# Reading an antibody interface on a DUF1850 protein

The target, a DUF1850 domain-containing protein from Alphaproteobacteria: MNVCLLAGVLYTLSWTHSVEKVTWEEDWRVSKGRLVLVEARIQGSGAGMEPGEDAVLKNGFWRWRPKIPPLDRLILTQSYYATDYRLCWLGECHAMSDLAPDAPTVELTACP

The starting antibody Fv: VH: QVQLQQPGAELVKPGASVKLSCKASGYDYPNSYIHWVKQRPGHGLEWIGEIWSLSGYTNYNEKIQKKATLTADKSSSTAFMQLSSLTSEDSAVYYCARWYETIDVYVWGAGTTVTVSS VL: DILLTQSPAILSVSPGERVSFSCRASQSVRVLLHWYQQRTNGSPRLLIKYASLSESGIPSRFSGSGSGTDFTLSINSVESEDIANYYCQQIYKRPLTFGSGTKLEIK

Co-folded model of the target and the binder:
């Protein structure tokens, strides 16, 4: 199942890690037909949980910009580490199960 | 590019321990697990366990006699598997593999051949 | 644990033939099943993800299908470089498990 992302729109992908019970958030945008990670955020409360040296703890979340290249797609599995993916844009949030009902995997790509 | 470096071979005596390394290079993206897989000569692939590199959370294959302890050193981007109380049945190739959750990247190391010999 | 049964253990075919590899799970794994190629003295090479999605750089002659408990890897025209062992792996439930493998031989 495919969900496409529009250029010029900031998307927030969020989920809860089912074992660690921490909230993870990622901001994505489209650039030149590829997905670019703008910022990553992991729920945390103190030292020892830093995701990297440049991470900043603010409002209960570690925040940083992971250094990864632009990607052609993301693949979300709804079965083991993250069963509650949500995608938010333009002030509205949607459960991935509502965007792609009964899909065991969801592929996120740039819209044509 | 993402790569996993493993030493090629380890020769050890029965009853000893060995610590196998798996050094990752490439993406600075902590949402990943490092998996370890055993393959004895003439046998298939057996999942040993996994470690979440950020928190050190581990999950082991409970159906296998516990021989392995998984650790990770975030500062060196290296995962380790220590195998203890080695017997000839532990002679195998041990692979590490890294799965980056959501960004759809799977990488396998070339494997370390462990030979347990008196 | 989820048992993956691969059959047959050995496939022996001529170059250019179509070949299919079977993997049956002891319970539903939905589409959370991967296929690997392993050549002699090589590490596992991921071919097909999530039952049917090709990994980057994999020749188009490889394809995967199935869901639930029954899965198939196909090569639509076998080439000599395809001589290898082929393994399925489920990632639906811990412990992660592999099938016993199918060896492909060229006559």
């Amino acid at each position: 199942m495919n969900v496409c992302l529009l250029a010029g729109v900031l998307y927030t992908l969020s989920w809860t890690h089912s074992v660690e019970k921490v909230t993870w958030e990622e901001d994505w945008r489209v650039s030149k037909g590829r997905l670019v990670l703008v910022e990553a955020r992991i729920q945390g409360s103190g030292a020892g949980m830093e995701p990297g040296e440049d991470a900043v703890l603010k409002n209960g979340f570690w925040r940083w910009r992971p250094k990864i290249p632009p990607l052609d797609r993301l693949i979300l599995t709804q079965s083991y580490y993250a069963t509650d993916y949500r995608l938010c844009w333009l002030g509205e949030c949607h459960a991935m199960s509502d965007l792609a009902p009964d899909a065991p995997t969801v592929e996120l790509t740039a819209c044509p | 590019q993402v790569q996993l470096q493993q030493p090629g071979a380890e020769l050890v005596k029965p009853g000893a321990s060995v610590k196998l390394s798996c050094k990752a290079s490439g993406y600075d993206y902590p949402n990943s697990y490092i998996h370890w897989v055993k393959q004895r000569p003439g046998h298939g692939l057996e999942w040993i366990g996994e470690i979440w590199s950020l928190s050190g959370y581990t999950n082991y294959n409970e159906k296998i006699q516990k021989k392995a302890t998984l650790t990770a050193d975030k500062s060196s981007s290296t995962a380790f598997m220590q195998l203890s109380s080695l017997t000839s049945e532990d002679s195998a190739v041990y692979y590490c593999a890294r799965w980056y959750e959501t960004i759809d990247v799977y990488v396998w190391g070339a494997g370390t051949t462990v030979t347990v010999s008196s | 644990d989820i048992l993956l049964t691969q059959s047959p253990a050995i496939l022996s075919v001529s170059p250019g033939e179509r070949v299919s590899f079977s993997c049956r799970a002891s319970q539903s794994v939905r589409v959370l099943l991967h296929w690997y190629q392993q050549r002699t003295n090589g590490s596992p090479r991921l071919l097909i993800k999530y039952a049917s999605l090709s990994e980057s750089g994999i020749p188009s002659r490889f394809s995967g299908s199935g869901s639930g408990t029954d899965f198939t890897l196909s090569i639509n025209s076998v080439e000599s470089e395809d001589i290898a062992n082929y393994y399925c792996q489920q990632i639906y439930k811990r412990p992660l498990t592999f099938g016993s493998g199918t060896k492909l031989e060229i006559k």

The site combined strands bearing W15, H17, W24, E26 and W28 with several loops. CDR-H1 lay against target P66 to P69, CDR-H2 against H17 to E20, and CDR-H3 against W28, L71 and L74. VL reached I75, T77 and P104, and both chains met Y81.

Binder residues carry a VH or VL label, and unlabeled residues belong to the target. Numbering is sequential along each chain, not an antibody scheme. All structures and outcomes here came from prediction, with no affinity measured. Each trial was compared with the parent sequence, the best design up to that point.

## CDR-H1 and the central Y81

Trial 1 combined VH Y29F, VH Y33F and VL L53A. VH Y29 had hydrogen-bonded to target E26 while nestling among L37, P66 and I68. VH Y33 had rested on Y81, and VL L53 had grazed R73 and I75. The set was strongly disfavored by the calculation and was dropped. No reliable binding geometry emerged, so contacts could not show whether the missing hydroxyls or the shortened leucine mattered.

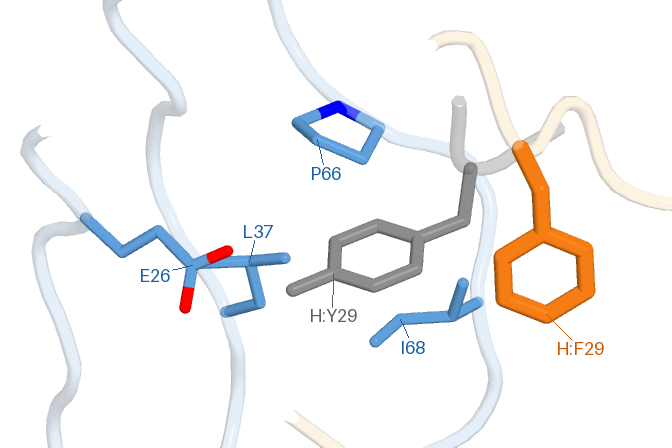
VH Y29F is shown with target E26, L37, P66 and I68, with the old side chain gray, the new one orange and the target blue. Each close-up shows one of several predicted models, with close polar atoms joined by dashes; the text goes by what most predictions agree on, which may be fewer bonds.

Trial 2 made VH N31S, VH Y33N and VL L32D, at positions that had touched W24, Y81 and T77, respectively. Predicted affinity fell sharply. Again the antibody could not be placed with confidence, leaving the cause open and the parent sequence unchanged.

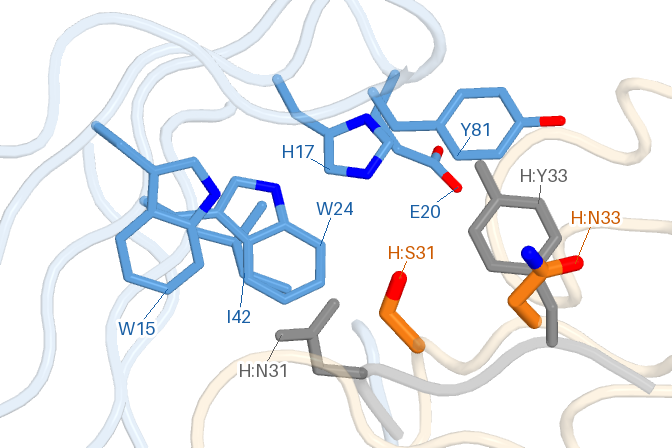
VH N31S and VH Y33N appear near target W15, H17, W24 and Y81.

Trial 3 tested VH E101I alone, replacing a CDR-H3 glutamate that had leaned on Y81. It was predicted to be advantageous and entered the parent sequence. The isoleucine kept that contact, while VH W52 gained contact with E20, VL L32 with S79 and VL L53 with I75. A nonpolar side chain probably suited the aromatic neighbor better than a carboxylate, which is costly to remove from water. The gain came even though VH T102 lost its backbone hydrogen bond to I75 and VH D104 its salt bridge to R73.

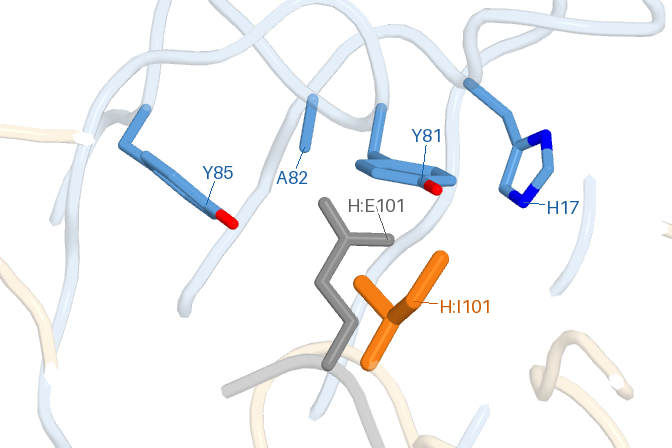
VH E101I is drawn among target H17, Y81, A82 and Y85.

## Around target H17 and Y80

Trial 4 introduced VH W52Y, VL R94P and VL L96F. The tryptophan had covered H17, V19 and E20, and both VL residues had touched Y80. This variant outperformed the parent sequence in silico, and all three mutations were carried forward. VH Y52 hydrogen-bonded to H17, VL P94 stayed on Y80, and VL F96 spanned Y80 and Y81. The new hydrogen bond and wider aromatic packing were plausible contributors, but their effects were not separated.

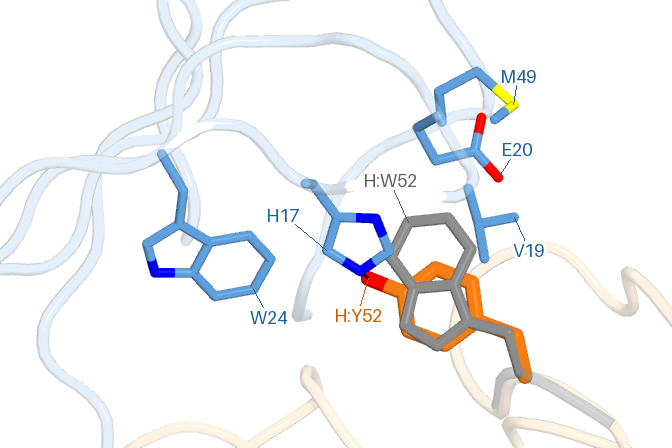
VH W52Y faces target H17, V19, E20, W24 and M49.

Trial 5 brought together VH D28I, VH E50F and VH T102I. Beforehand, VH D28 had shared a backbone hydrogen bond with K67, VH E50 had hydrogen-bonded to Y81, and VH T102 had touched W15. The combination underperformed in silico and was set aside. VH I102 added contact with Y85 and VH F50 met Y80, but both hydrogen bonds disappeared. Extra nonpolar contact apparently did not repay those losses.

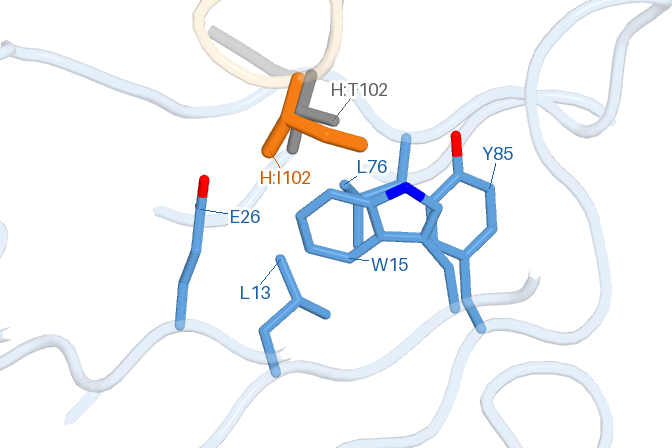
VH T102I is shown beside target L13, W15, E26, L76 and Y85.

Trial 6 joined two reversions, VH Y52W and VL P94R, with VH T102G. The tyrosine had bonded to H17, the proline had touched Y80, and the threonine had lain against W15. The set was predicted to be severely damaging, and no dependable complex was available to explain why. The reversions may have undone earlier gains, or glycine may have loosened CDR-H3.

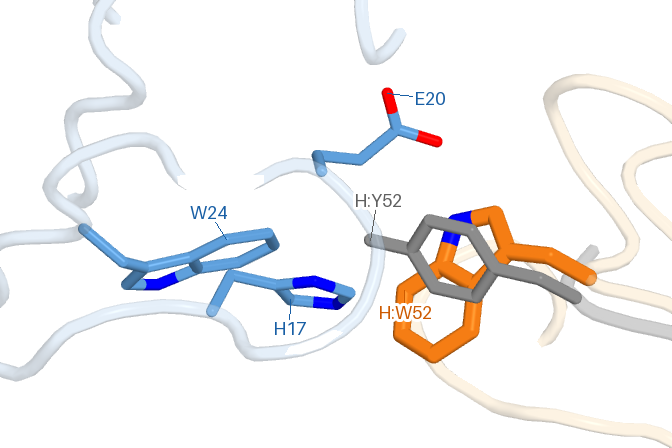
VH Y52W, laid onto the earlier design's pose, is shown with target H17, E20 and W24.

## Near target E20 and E26

Trial 7 comprised VH Y57K, VH W99I and VL Y92E. VH Y57 had rested against V19 and VH W99 against Y81, while VL Y92 had only brushed Y80. The mutations were predicted to be tolerated, with no clear gain, so the parent sequence stood. VH K57 retained V19 and hydrogen-bonded to its backbone, VH I99 made no lasting contact, and VL E92 remained marginal. A gain and a loss may have canceled.

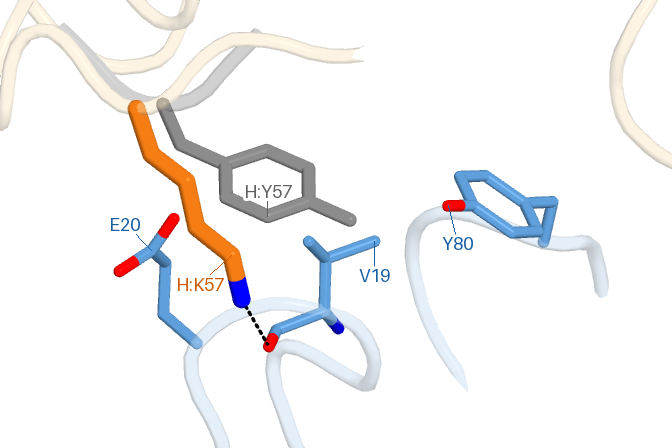
VH Y57K appears with target V19, E20 and Y80.

Trial 8 changed only VH Y29K, exchanging the tyrosine that had bonded to E26 and filled the space by L37, P66 and I68. Predicted affinity fell, and the tyrosine was kept. Lysine formed a salt bridge with E26 but gave up the ring's packing. Elsewhere, VH D28 lost its backbone bond to K67 and VH I103 lost contact with W28. Complementary charge seemed a poor substitute for a ring fitted against nonpolar neighbors.

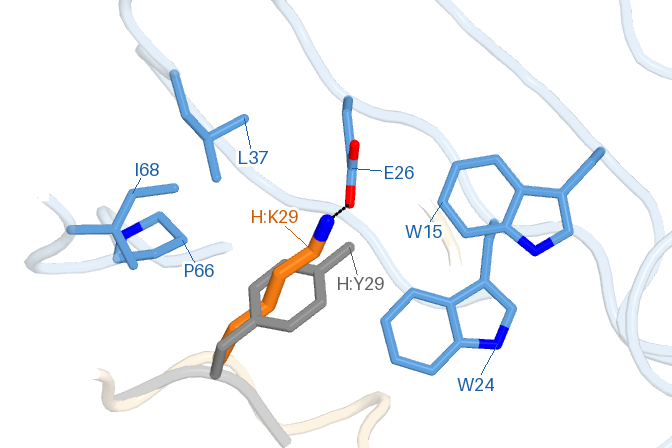
VH Y29K is drawn near target E26, L37, P66 and I68.

Trial 9 made VH G56L, VH Y57R and VL K49N. The glycine had lacked a stable target contact, the tyrosine had touched V19, and the framework lysine had sat near the similarly charged R73. The calculation favored this variant, which became the parent sequence. VH R57 lay against E20 and formed a salt bridge with it, while neither VH L56 nor VL N49 steadily engaged the target. Added attraction at E20 and reduced repulsion at R73 could each have helped.

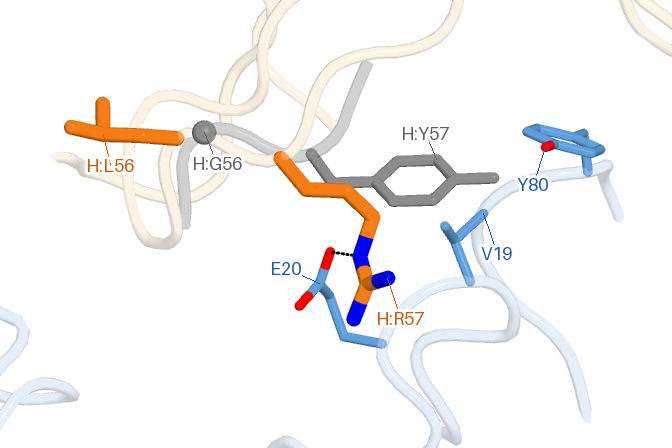
VH Y57R and VH G56L are shown with target V19, E20 and Y80.

## The VL side of the site

Trial 10 tested VL R30K, where arginine had hydrogen-bonded to the backbone of Q78. Predicted affinity was essentially unchanged, and the mutation was not adopted. Lysine found no consistent partner, suggesting that the original bond contributed little.

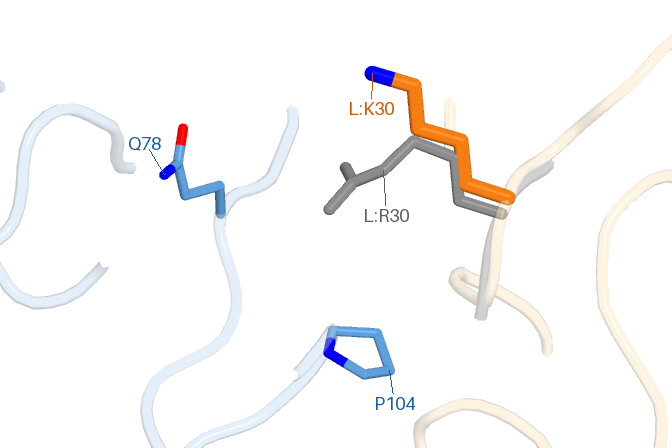
VL R30K is shown near target Q78 and P104.

Trial 11 replaced three tyrosines through VH Y27V, VH Y33N and VL Y50L. The first had covered I68 and P69, the second H17 and Y81, and the third I75 and T77. The variant underperformed in silico by a wide margin. VH V27 kept the same partners, VH N33 hydrogen-bonded to Y81 but left H17, and VL L50 traded I75 for T105. VH D28 also parted from K67. The smaller side chains probably filled the interface less well, although no single mutation could be blamed.

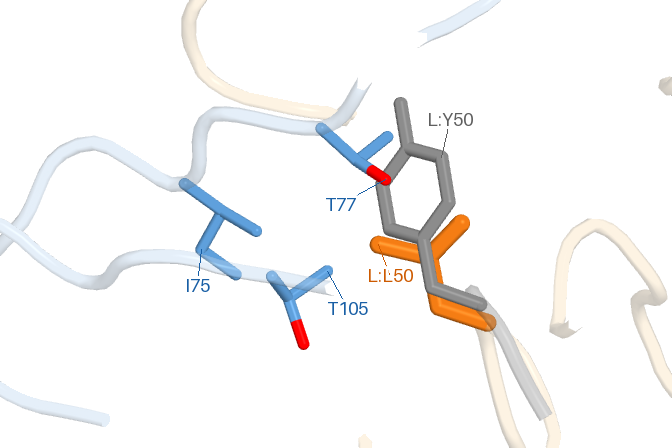
VL Y50L is drawn beside target I75, T77 and T105.

## CDR-H3 and its aromatic neighbors

Trial 12 combined VH N31D, VH I101Y and VL F96A. The asparagine had touched W24, the isoleucine Y81, and the phenylalanine both Y80 and Y81. The calculation strongly disfavored the result. VH D31 stayed on W24, and VH Y101 hydrogen-bonded to W15 while meeting H17, Y81 and A82. However, VL A96 fell out of contact, and hydrogen bonds from VH H35 to Y81 and VH Y52 to H17 vanished. Adding bulk in one place and removing it in another may have upset the fit around Y81.

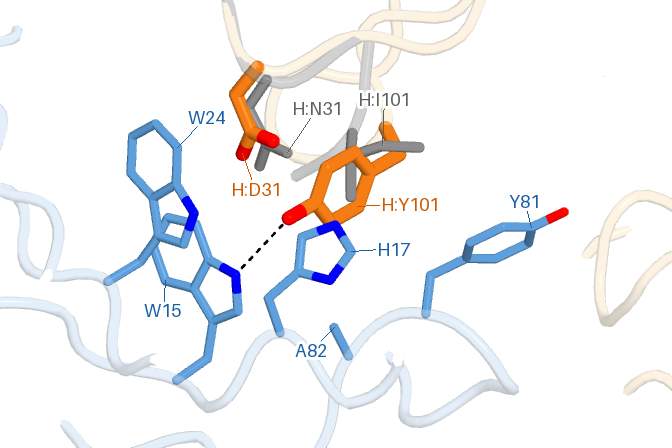
VH I101Y and VH N31D appear among target W15, H17, W24, Y81 and A82.

Trial 13 introduced VH I101S, VH I103L and VL R30N. VH I101 had contacted Y81, VH I103 had sat among W28, I68, L71 and L74, and VL R30 had bonded to Q78. A large fall in predicted affinity followed. The serine left Y81 and merely grazed Y85, the leucine missed L74, and the asparagine had no stable partner. Since losing the Q78 bond had been tolerated in trial 10, the VH mutations were the likelier causes.

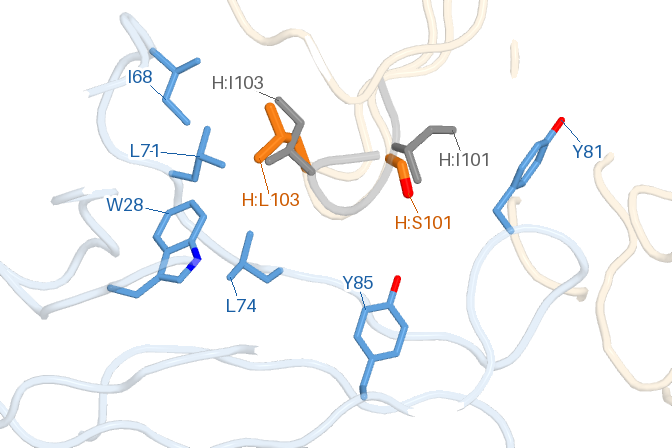
VH I103L and VH I101S are shown with target W28, I68, L71, L74, Y81 and Y85.

## The surrounding target loops

Trial 14 made VH Y27S, VH E50S and VH R57L. The old residues had provided packing against I68 and P69, a hydrogen bond to Y81, and a salt bridge to E20, respectively. Together the mutations were predicted to be highly damaging. Each replacement only skimmed the target, so the decline plausibly reflected losses at several separate patches.

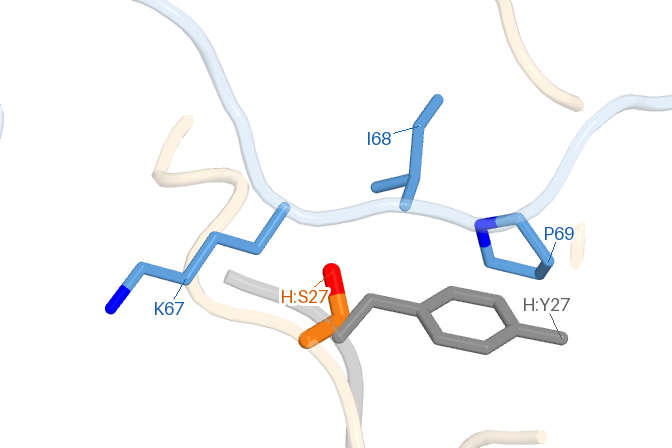
VH Y27S is drawn next to target K67, I68 and P69.

Trial 15 tested VL V31K by itself, at a valine that had rested on P104. Predicted affinity fell steeply. The lysine still touched P104, and neighboring VL L32 lost S79. These modest contact changes did not explain so large an effect, though partly burying a charge was one possible cost.

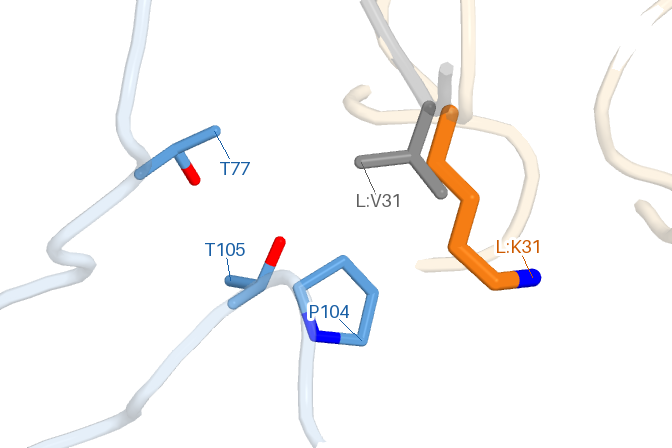
VL V31K appears beside target T77, P104 and T105.

Trial 16 comprised VH S55I, VH I101M and VL I91F. VH S55 had hydrogen-bonded to E20, VH I101 had lain against Y81, and VL I91 had scarcely reached Y80. This set was disfavored by the calculation. VH I55 touched E20 without the hydrogen bond, VH M101 retained Y81, and VL F91 made no persistent contact. Depriving the acidic E20 of a polar partner was a possible cause, as was VH Y33 losing contact with H17.

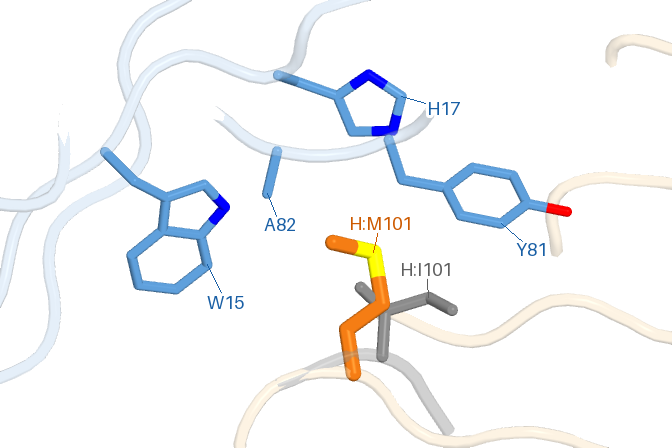
VH I101M is shown among target W15, H17, Y81 and A82.

## The nonpolar surface around target I68

Trial 17 combined VH Y29F, VH I103L and VL Y92K. VH Y29 had bonded to E26 beside L37, P66 and I68, VH I103 had met W28, I68, L71 and L74, and VL Y92 had brushed Y80. In silico, the variant greatly underperformed the parent sequence. VH F29 no longer held the target, VH L103 retained only L71, and VL K92 stayed peripheral. The tyrosine hydroxyl and the isoleucine's branching may both have helped seat their loops, although neither was tested separately.

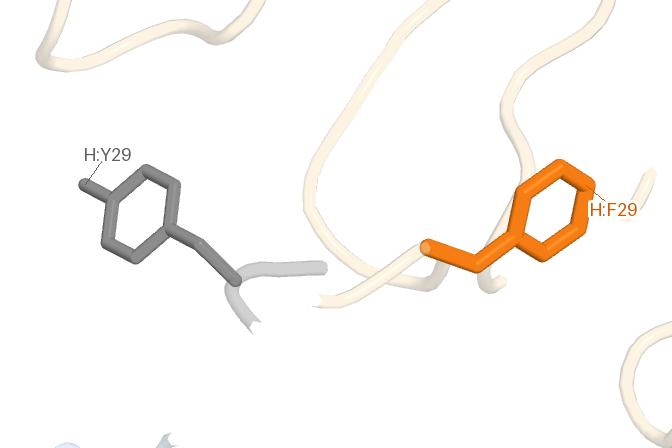
VH Y29F is shown with the old binder laid onto the new pose and no target residue near enough to draw.

Trial 18 made the single mutation VH I103S, at the isoleucine that had been surrounded by W28, I68, L71 and L74. It was predicted to be very damaging and was discarded. Serine hardly reached L71 and L74, while VH Y29 lost its packing against E26 and VH Y52 its bond to H17. A small polar side chain probably left this hydrophobic patch unfilled and allowed other loops to shift.

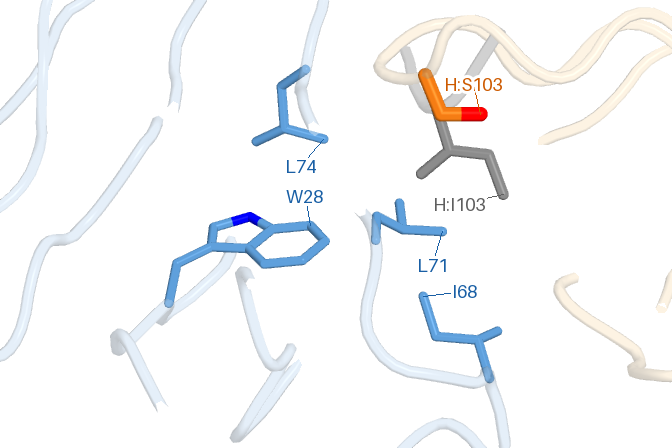
VH I103S is drawn with target W28, I68, L71 and L74.

## The whole interface

The best design was the parent sequence established in trial 9, which far outperformed the start in silico and had a confidently predicted interface. It carried VH W52Y, VH G56L, VH Y57R and VH E101I, together with VL K49N, VL R94P and VL L96F.

Its sequence: VH: QVQLQQPGAELVKPGASVKLSCKASGYDYPNSYIHWVKQRPGHGLEWIGEIYSLSLRTNYNEKIQKKATLTADKSSSTAFMQLSSLTSEDSAVYYCARWYITIDVYVWGAGTTVTVSS VL: DILLTQSPAILSVSPGERVSFSCRASQSVRVLLHWYQQRTNGSPRLLINYASLSESGIPSRFSGSGSGTDFTLSINSVESEDIANYYCQQIYKPPFTFGSGTKLEIK

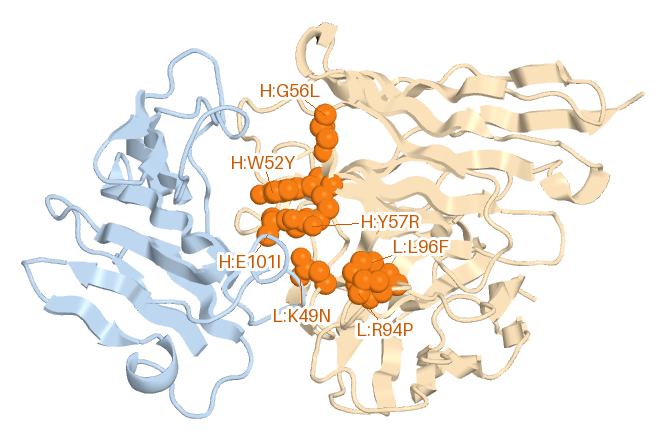
The final complex is shown with the target pale blue, the binder pale orange, and side chains that differ from the start as orange spheres.

The clearest preferences came from single mutations. The predictions favored isoleucine at VH 101 against Y81, isoleucine at VH 103 among W28, I68, L71 and L74, and valine at VL 31 beside P104. At VH 29 they favored tyrosine, which supplied both ring packing and a hydrogen bond to E26.

Grouped mutations gave less certain support for polar partners at H17, E20 and Y81: VH Y52 for the first, VH S55 and VH R57 for the second, and VH E50 for the third. The favored combinations also had VL P94 and VL F96 against Y80, tyrosines at VH 27, VH 33 and VL 50, and a neutral residue at VL 49.

The predictions argued against glutamate at VH 101, lysine at VH 29 or VL 31, serine at VH 103, and shrinking several contact residues at once. Overall, they favored a binder that covered the target's nonpolar surfaces closely and added hydrogen bonds or salt bridges without sacrificing that central packing.